The target was a NUDIX family hydrolase from Halobacteriales.

Target sequence: MSPPDSDVFDAYDDYYRTRRRIELDPERFERGIERGDDGAWGVGALVVEGDRGLFVREGDTWLLPGGRLEEDETHEAGARREVREETGIDVEITGLGALAEQTFVHRDSGESYEFRFVTFVGQPAASTPDSPRSDDHAIDEVAWRRTVPRRTFDRELVVRLFEAYV

Starting minibinder sequence: GPNITIRSRDDGRVREIEIIMSSDATVEELERAAERALEEGRPAEAAAAVALFIRLFDGDLSPEERRRAEALLDRAYDEFDR

Folding the sequences together gives this model.
């Protein structure tokens, strides 16, 4: 059973939302299904300490730490797990920052599926070391940043989160 | 209808950017849509659309098309960061 969508957000106010509706040729649509994107969730967090936010880098792209939600975990638990795996930081979640929704539509049949990503806001747990590093081979660097890097995934949303919380 | 549509909604509680994009979209269509959004004072929306295009067509863009889309993204971010 997919995690319930509306329950995660009932306790939160004043968050950003993006919505994308993407019409795909059949081959791209099928690749998404084969990847398991239909009904899946991504989870992550902006982790704030002082005037800095925590980022990871894959190749030439910076990102907030995050990944796929796993079976039988809450969105918040998944975000804490991903932050720990990718950065070594234990995070205390303090709020909801953003919801990104993507609807993918098969060009020929009109069949569709959704992939959603929730970004929380949080802070390091009190005993967390200030020397982050990743256990994930895909992550090339982990760093505290005072500004949002130019090459950041979903940069416009991340900048808005930075302005609101950092 | 158009292959790229960029909309914004703000109902006072939830702020929303909506992008509708087709895999038939071209870099020329992206340039027109993003430049219009920039002229209308909507650089965050322009940047979001350009970033989505680059991600959607990753691996399928010619080097020239990729350079054009990335240059457009930089322009949108210059405006957004101003």
């Amino acid at each position: 059973m997919s995690p319930p969508d509306s329950d995660v957000f009932d306790a939160y106010d004043d968050y950003y939302r993006t919505r994308r509706r993407i019409e795909l040729d059949p081959e791209r649509f099928e690749r998404g299904i084969e990847r398991g994107d239909d009904g899946a969730w991504g989870v992550g967090a902006l982790v704030v300490e002082g005037d800095r936010g925590l980022f990871v880098r894959e190749g030439d792209t910076w990102l907030l730490p995050g990944g796929r939600l796993e079976e039988d975990e809450t969105h918040e638990a998944g975000a804490r797990r991903e932050v720990r795996e990718e950065t070594g930081i234990d995070v205390e979640i303090t709020g909801l920052g953003a919801l990104a929704e993507q609807t993918f539509v098969h060009r020929d049949s009109g069949e569709s599926y959704e992939f959603r990503f929730v970004t929380f806001v949080g802070q390091p747990a009190a005993s967390t070391p200030d020397s982050p590093r990743s256990d994930d081979h895909a992550i090339d660097e982990v760093a505290w940043r005072r500004t949002v890097p130019r090459r950041t995934f979903d940069r416009e949303l991340v900048v808005r989160l930075f302005e609101a919380y950092v | 209808g158009p292959n790229i549509t960029i909309r914004s909604r703000d109902d006072g509680r939830v702020r929303e950017i909506e992008i509708i994009m087709s895999s038939d979209a071209t870099v020329e269509e992206l340039e027109r849509a993003a430049e219009r959004a920039l002229e209308e004072g909507r650089p965050a929306e322009a940047a979001a659309a350009v970033a989505l295009f680059i991600r959607l067509f990753d691996g399928d863009l010619s080097p020239e098309e990729r350079r054009r889309a990335e240059a457009l993204l930089d322009r949108a971010y210059d405006e957004f960061d101003r």

All structures and binding outcomes described here were predicted by computation, and none was measured.

## Variant 1: S23Y, A48Y, D78Q

The mutations S23Y, A48Y and D78Q ranked far below the starting design. Binder Ser23, in a loop, had hydrogen-bonded to the backbone of target Glu23 and Asp25; tyrosine instead lay against Asp25 and Arg28. In binder helix 2, Tyr48 met target Arg20 and Asp154 rather than Glu156, and in helix 3, Gln78 lost the salt bridge to target Arg150. The binder shifted and its strand 2 lost some backbone pairing with the target strand, perhaps because the rings needed more room.

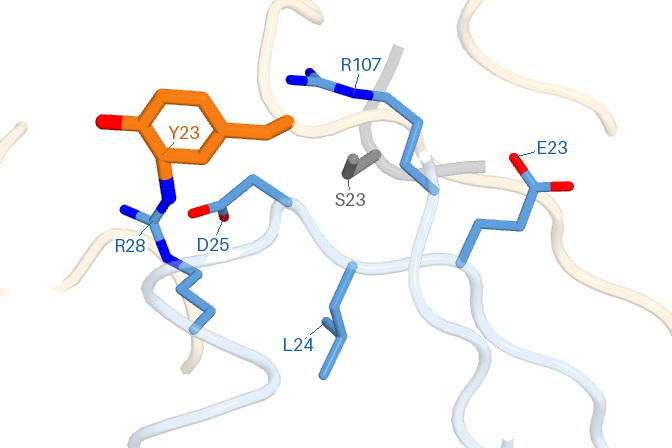
S23Y near target Glu23, Asp25 and Arg28, with the old side chain gray, the new one orange and target residues blue. Dashes in these pictures mark polar contacts in a single prediction; the text counts only contacts that most of the models share.

## Variant 2: R15K, E16W, S23K

Together, R15K, E16W and S23K were predicted to diminish binding. Binder loop residue 15 lost its salt bridge to target Asp14, and the new lysine sat near the similarly charged target Arg160. In binder strand 2, Trp16 only grazed target Arg19, where glutamate had formed a salt bridge. Binder Lys23 gave up serine's hydrogen bonds to target Glu23.

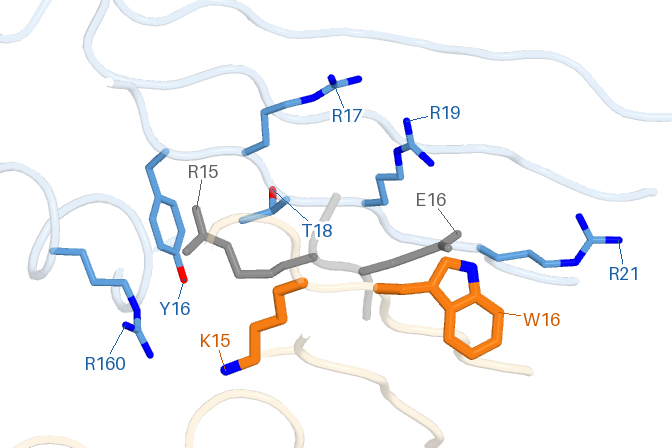
R15K and E16W near target Arg17, Arg19 and Arg160, with the old binder superimposed on the new pose.

## Variant 3: R13Y, R15A, A47H

The calculation strongly disfavored R13Y, R15A and A47H. Removing the binder's loop arginines cost a hydrogen bond to the backbone of target Tyr12 and the salt bridge to Asp14. Binder His47, in helix 2, reached target Arg155, but strand pairing with target Arg19 and Arg21 was partly lost, which may have outweighed that gain.

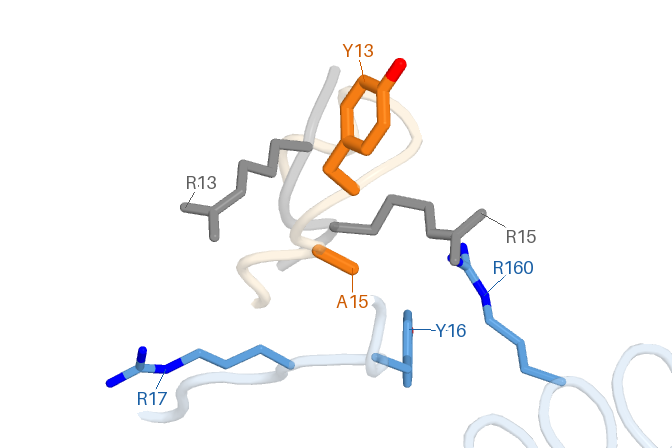
R15A and R13Y near target Tyr16, Arg17 and Arg160, with the old binder overlaid on the new pose.

## Variant 4: D10E, L56P

A variant carrying D10E and L56P ranked lower than the start. Binder Glu10 gained a salt bridge from its loop to target Arg160, but Pro56 lost leucine's nonpolar contact with target Ile22. Proline also lacks the amide hydrogen that helices use, so it may have distorted binder helix 2, whose Ala48 parted from target Glu156.

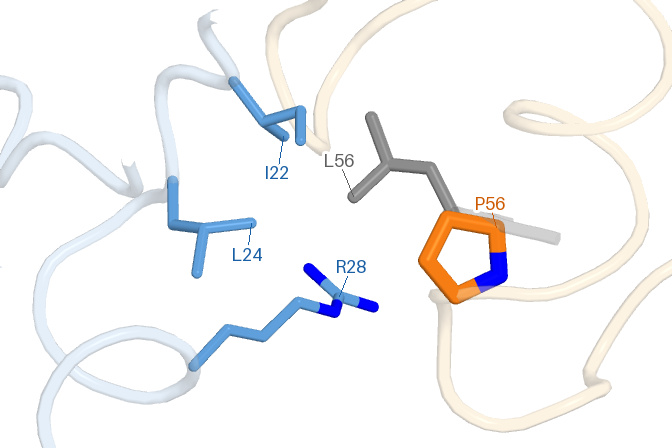
L56P beside target Ile22, Leu24 and Arg28.

## Variant 5: M21E, R55Y

M21E with R55Y was expected to reduce affinity. In binder strand 2, Glu21 kept methionine's backbone bond to target Glu23 but lost the one to Arg21. Binder Arg55 had reached from helix 2 to rest on target Phe153 and pair with Asp154, whereas the uncharged tyrosine found no lasting partner.

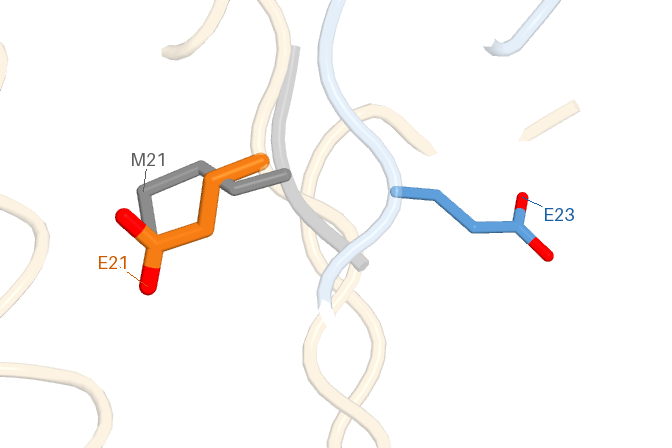
M21E beside target Glu23, with the old binder superimposed on the new pose.

## Variant 6: R15P, I20E

R15P and I20E were predicted to boost binding, and both were carried forward. Binder Pro15 settled against target Tyr16, giving up arginine's backbone bond to target Arg17, while binder Arg13 took over the salt bridge to target Asp14. In strand 2, binder Glu20 only brushed target Arg21, and nearby binder Ser22 gained a hydrogen bond to target Glu23. Proline suits aromatic faces and may have steadied the loop, although its contribution was not isolated.

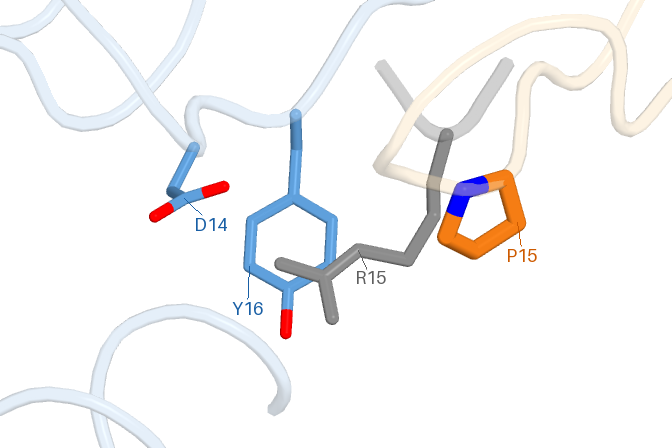
R15P with target Asp14 and Tyr16.

## Variant 7: P15S, L56M

The pair P15S and L56M ranked lower than the best design so far, variant 6. Binder Ser15 recovered the backbone bond to target Arg17 but abandoned Tyr16. Binder Met56 still touched target Ile22 and added a backbone hydrogen bond to Arg28. The lost ring contact may have mattered more, as may the hydrogen bonds lost between binder Ser23 and target Asp25.

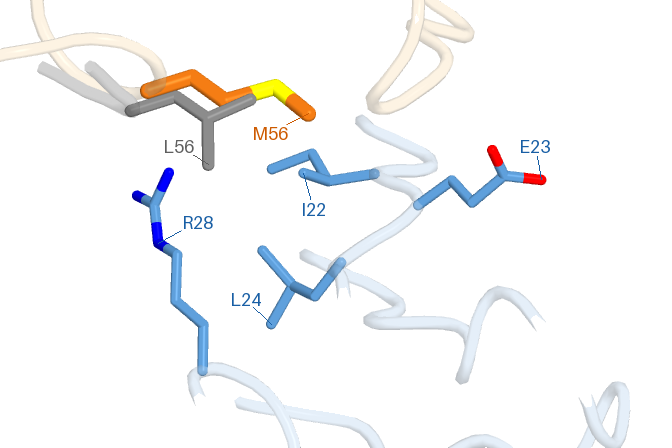
L56M among target Ile22, Leu24 and Arg28.

## Variant 8: P15D, E20W

Combining P15D with E20W gave a design that was inferior by the score. Yet binder Asp15 touched target Tyr16 and paired with Arg160, and binder Trp20 lay across target Arg21 and Glu23. These local contacts did not explain the decline, though the salt bridge from binder Arg13 to target Asp14 disappeared.

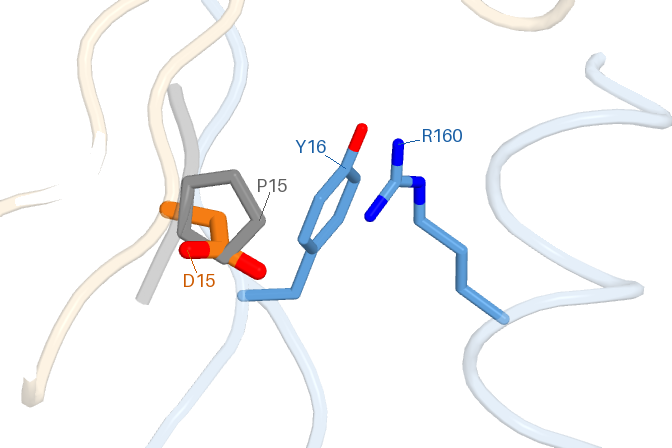
P15D with target Tyr16 and Arg160.

## Variant 9: V14K, D60N, E70W

V14K, D60N and E70W left predicted binding about the same and were not kept. Binder Lys14 retained only target Tyr15 among valine's partners. In another binder loop, Asn60 lost the salt bridge to target Arg28, while Trp70 in helix 3 gained contact with target Arg151. Either the changes offset each other or none mattered much.

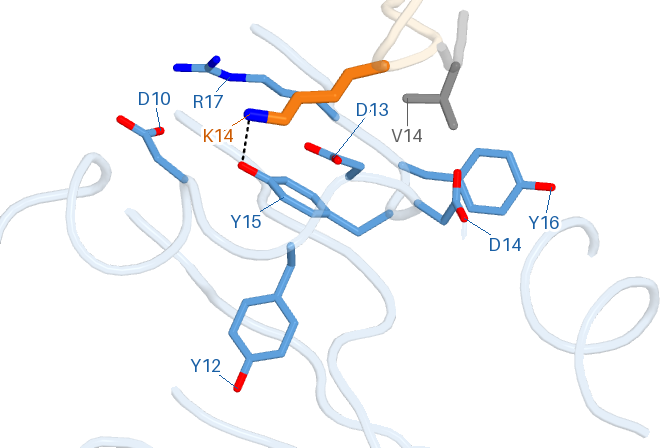
V14K near target Asp14, Tyr15 and Tyr16.

## Variant 10: I17L, L38M, D74E

The calculation favored I17L, L38M and D74E, making this the best design so far. In strand 2, binder Leu17 kept the backbone bond to target Arg19, added one to Arg17 and touched Thr18. Binder Glu74, in helix 3, preserved the salt bridge to target Arg150, and binder Met38, in helix 1, made no persistent target contact. Leucine's different branching may have helped the strands pair, but the gain could be assigned only to the whole set.

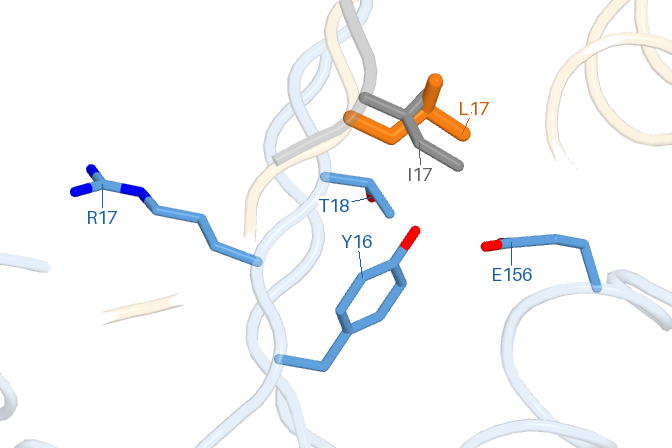
I17L beside target Arg17, Thr18 and Glu156.

## Variant 11: L17Q, D24E, E45Y

L17Q, D24E and E45Y were expected to reduce affinity sharply. Binder Gln17 preserved the backbone pairing but lost leucine's contact with target Thr18. Salt bridges also vanished between binder loop residue 24 and target Arg107, and between binder residue 45 in helix 2 and target Arg160. The change at position 24 suggested that keeping a charge was not enough when its reach changed.

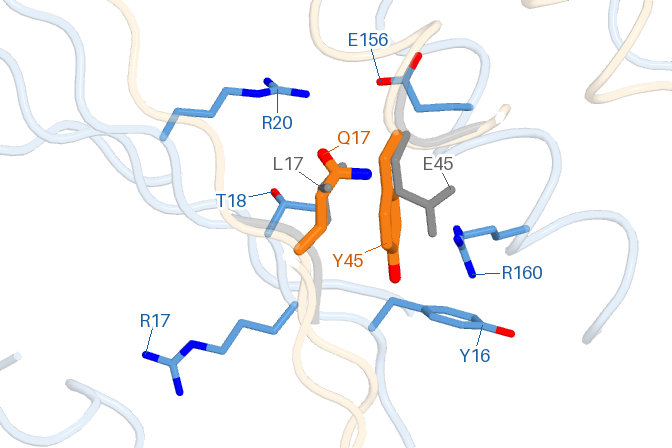
L17Q and E45Y near target Thr18, Glu156 and Arg160.

## Variant 12: M21Y, E45D, D81L

With M21Y, E45D and D81L, the design ranked lower than variant 10. Binder Tyr21 maintained the strand pairing, and binder Asp45 still paired with target Arg160. The clearest loss lay in binder helix 3, where Leu81 could not replace aspartate's salt bridges to target Arg150 and Arg155. A nonpolar side chain was probably a poor match for this basic patch.

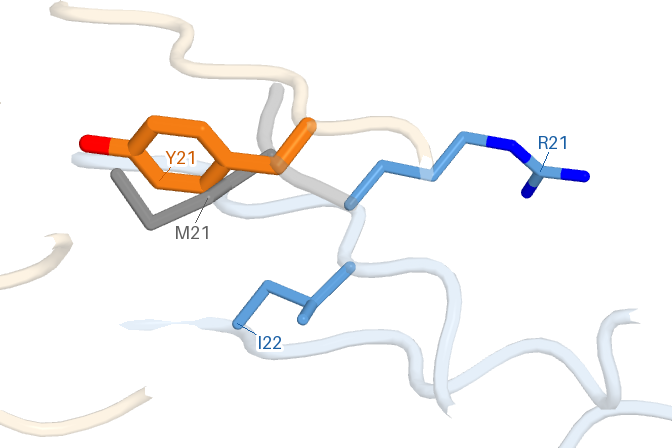
M21Y next to target Arg21 and Ile22.

## Variant 13: E29D, L56I, F80W

E29D, L56I and F80W were expected to enhance affinity, and all were retained. In helix 3, binder Trp80 kept phenylalanine's contacts with target Glu156 and Val159 and extended to Arg155. Binder Ile56 stayed against target Ile22, while binder Asp29 in helix 1 had no stable target partner. Binder Leu17 also came to rest on target Glu156. The broader indole plausibly covered the target helix better, though F80W was not tested alone.

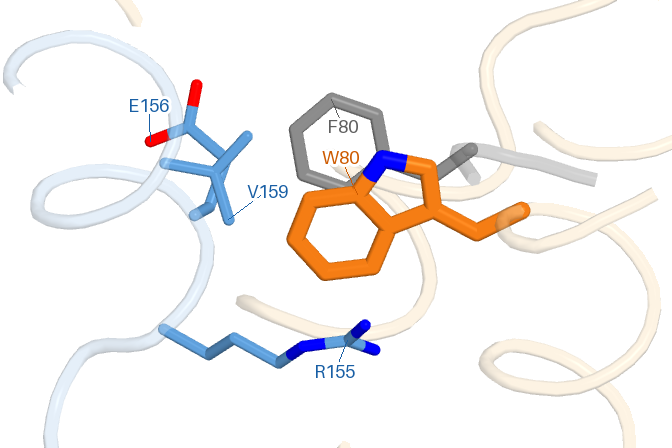
F80W against target Arg155, Glu156 and Val159.

## Variant 14: L17K, I19D

Introducing L17K and I19D was predicted to diminish binding greatly relative to variant 13, the best design so far. Both binder positions lost their target contacts, including backbone bonds to Arg17, Arg19 and Arg21, and the binder adopted a different pose. Although those bonds involved the main chain, they probably relied on suitable side chains alongside, and charged groups are costly to bury.

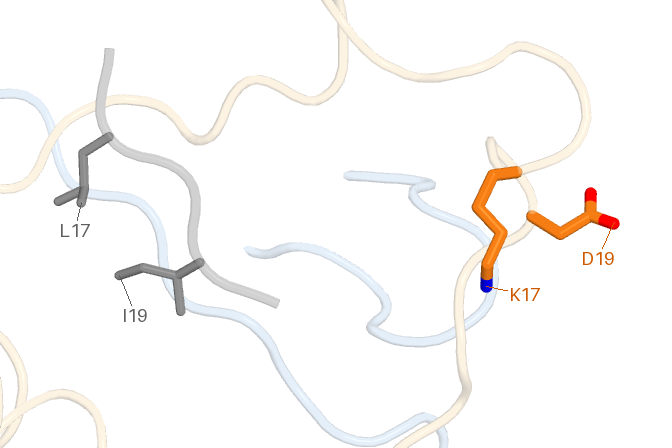
L17K and I19D, with the old binder overlaid on the new pose and no target residue near enough to draw.

## Variant 15: P15Y, I19E, D60W

The set P15Y, I19E and D60W was disfavored by the calculation. Binder Tyr15 added a hydrogen bond to target Arg160, and binder Glu19 kept its strand pairing while forming a salt bridge with target Arg20. However, binder Trp60 merely leaned on target Arg28, where aspartate had paired by charge, and binder Leu17 left target Glu156. The new polar contacts may not have repaid the cost of shedding water.

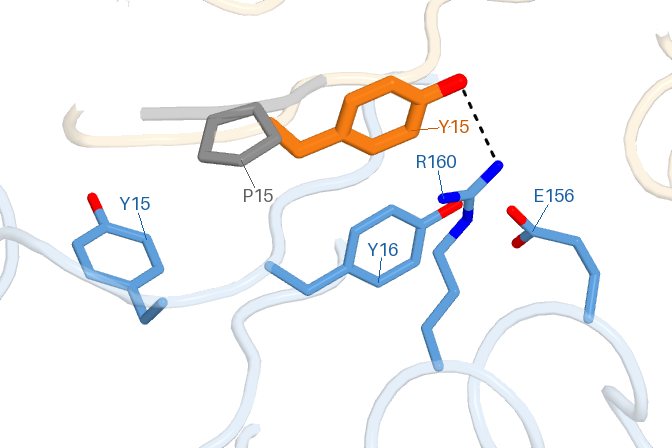
P15Y near target Tyr16, Glu156 and Arg160.

## Variant 16: I19L, M21V, W80Y

I19L, M21V and W80Y proved inferior by the score. Both binder strand residues kept their backbone bonds, and Leu19 added contact with target Arg20. The smaller ring of binder Tyr80 held target Val159 but lost Arg155 and Glu156, and binder Leu17 also lost Glu156. Reduced coverage of the target helix was a plausible cause.

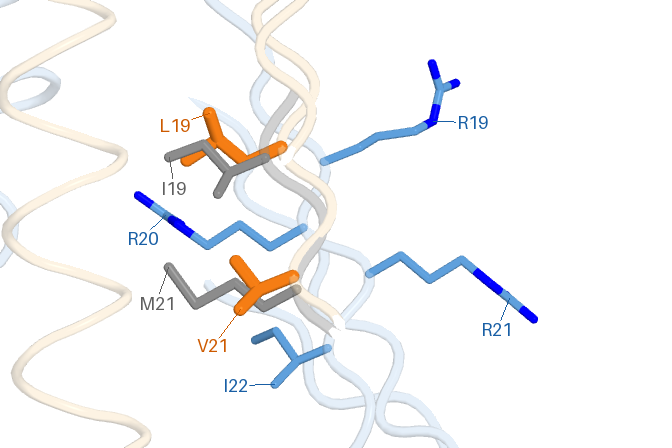
I19L and M21V along target Arg19, Arg20, Arg21 and Ile22.

## Variant 17: V14E, E74D

The variant with V14E and E74D ranked about level with the best design so far and was not adopted. Binder Glu14 exchanged contact with target Tyr15 for a salt bridge to Arg17. Binder Asp74 paired with target Arg151 as well as Arg150. Either acid therefore seemed acceptable at position 74, which suggested that D74E had contributed little to variant 10.

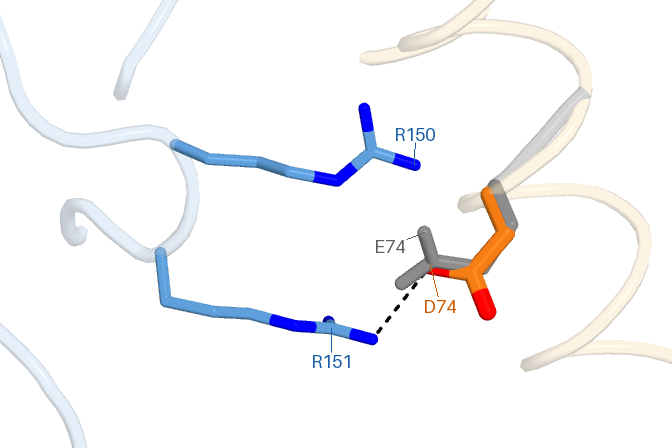
E74D facing target Arg150 and Arg151.

## Variant 18: P15V, E45D

P15V and E45D were predicted to diminish binding. Binder Val15 reproduced proline's contacts with target Tyr16 and Arg17. Binder Asp45 gained a salt bridge to target Arg160 but lay close to the negative charge of target Glu156. Repulsion there, or a more flexible loop without proline, could have accounted for the decline.

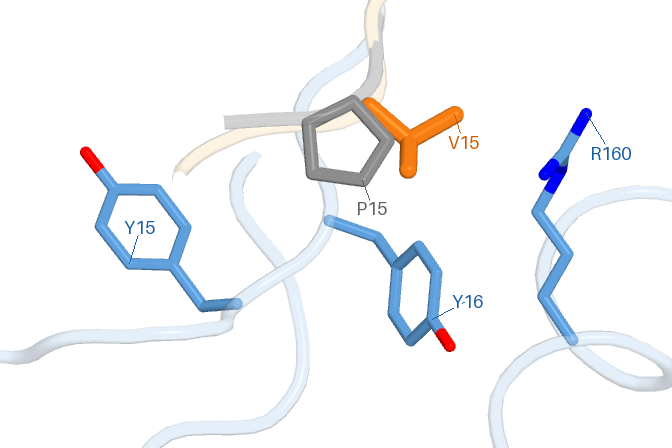
P15V beside target Tyr15, Tyr16 and Arg160.

## The final design

Variant 13 was the best overall and ranked far higher than the start, with a confidently predicted interface. It carried R15P, I17L, I20E, E29D, L38M, L56I, D74E and F80W.

Final sequence: GPNITIRSRDDGRVPELEIEMSSDATVEDLERAAERAMEEGRPAEAAAAVALFIRIFDGDLSPEERRRAEALLERAYDEWDR

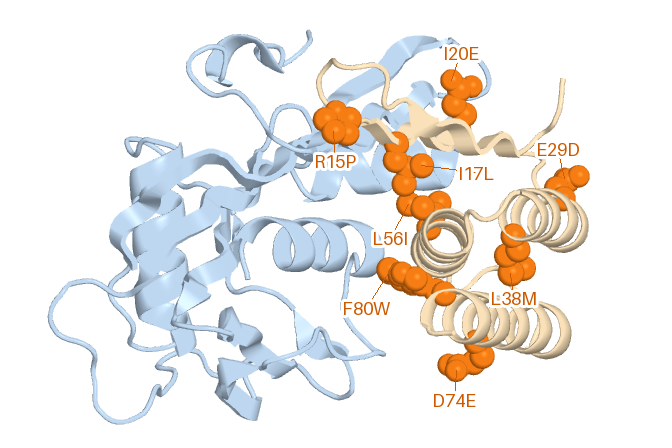
The final complex, with the target pale blue, the binder pale orange and side chains that differ from the start as orange spheres.

## What the predictions favored

Because mutations were always made in groups, the preferences at single positions remained inferences. The predictions favored a binder strand whose residues 17, 19 and 21 paired with the target backbone from Arg17 to Glu23, using leucine, isoleucine and methionine respectively. At its ends, they favored binder Pro15 against target Tyr16 and a small, hydrogen-bonding Ser23 against target Glu23.

Beside this strand, the preferred design placed aliphatic binder residues 52 and 56 on target Ile22, a small Ala48 by target Glu156, and Arg55 on target Phe153. A broad aromatic at binder position 80 covered target Arg155, Glu156 and Val159. Binder acids met the target's arginines: Glu16 paired with Arg19, Asp60 with Arg28, and Glu74, Asp78 and Asp81 with the Arg150 and Arg155 patch.

The calculation disfavored variants with polar or charged residues at binder positions 17, 19 or 21, bulk at 23 or 48, proline in helix 2, or no acid at 78 or 81. Positions 14 and 74 appeared more tolerant. Extra salt bridges often failed to raise predicted affinity, particularly when strand pairing or nonpolar packing was lost at the same time.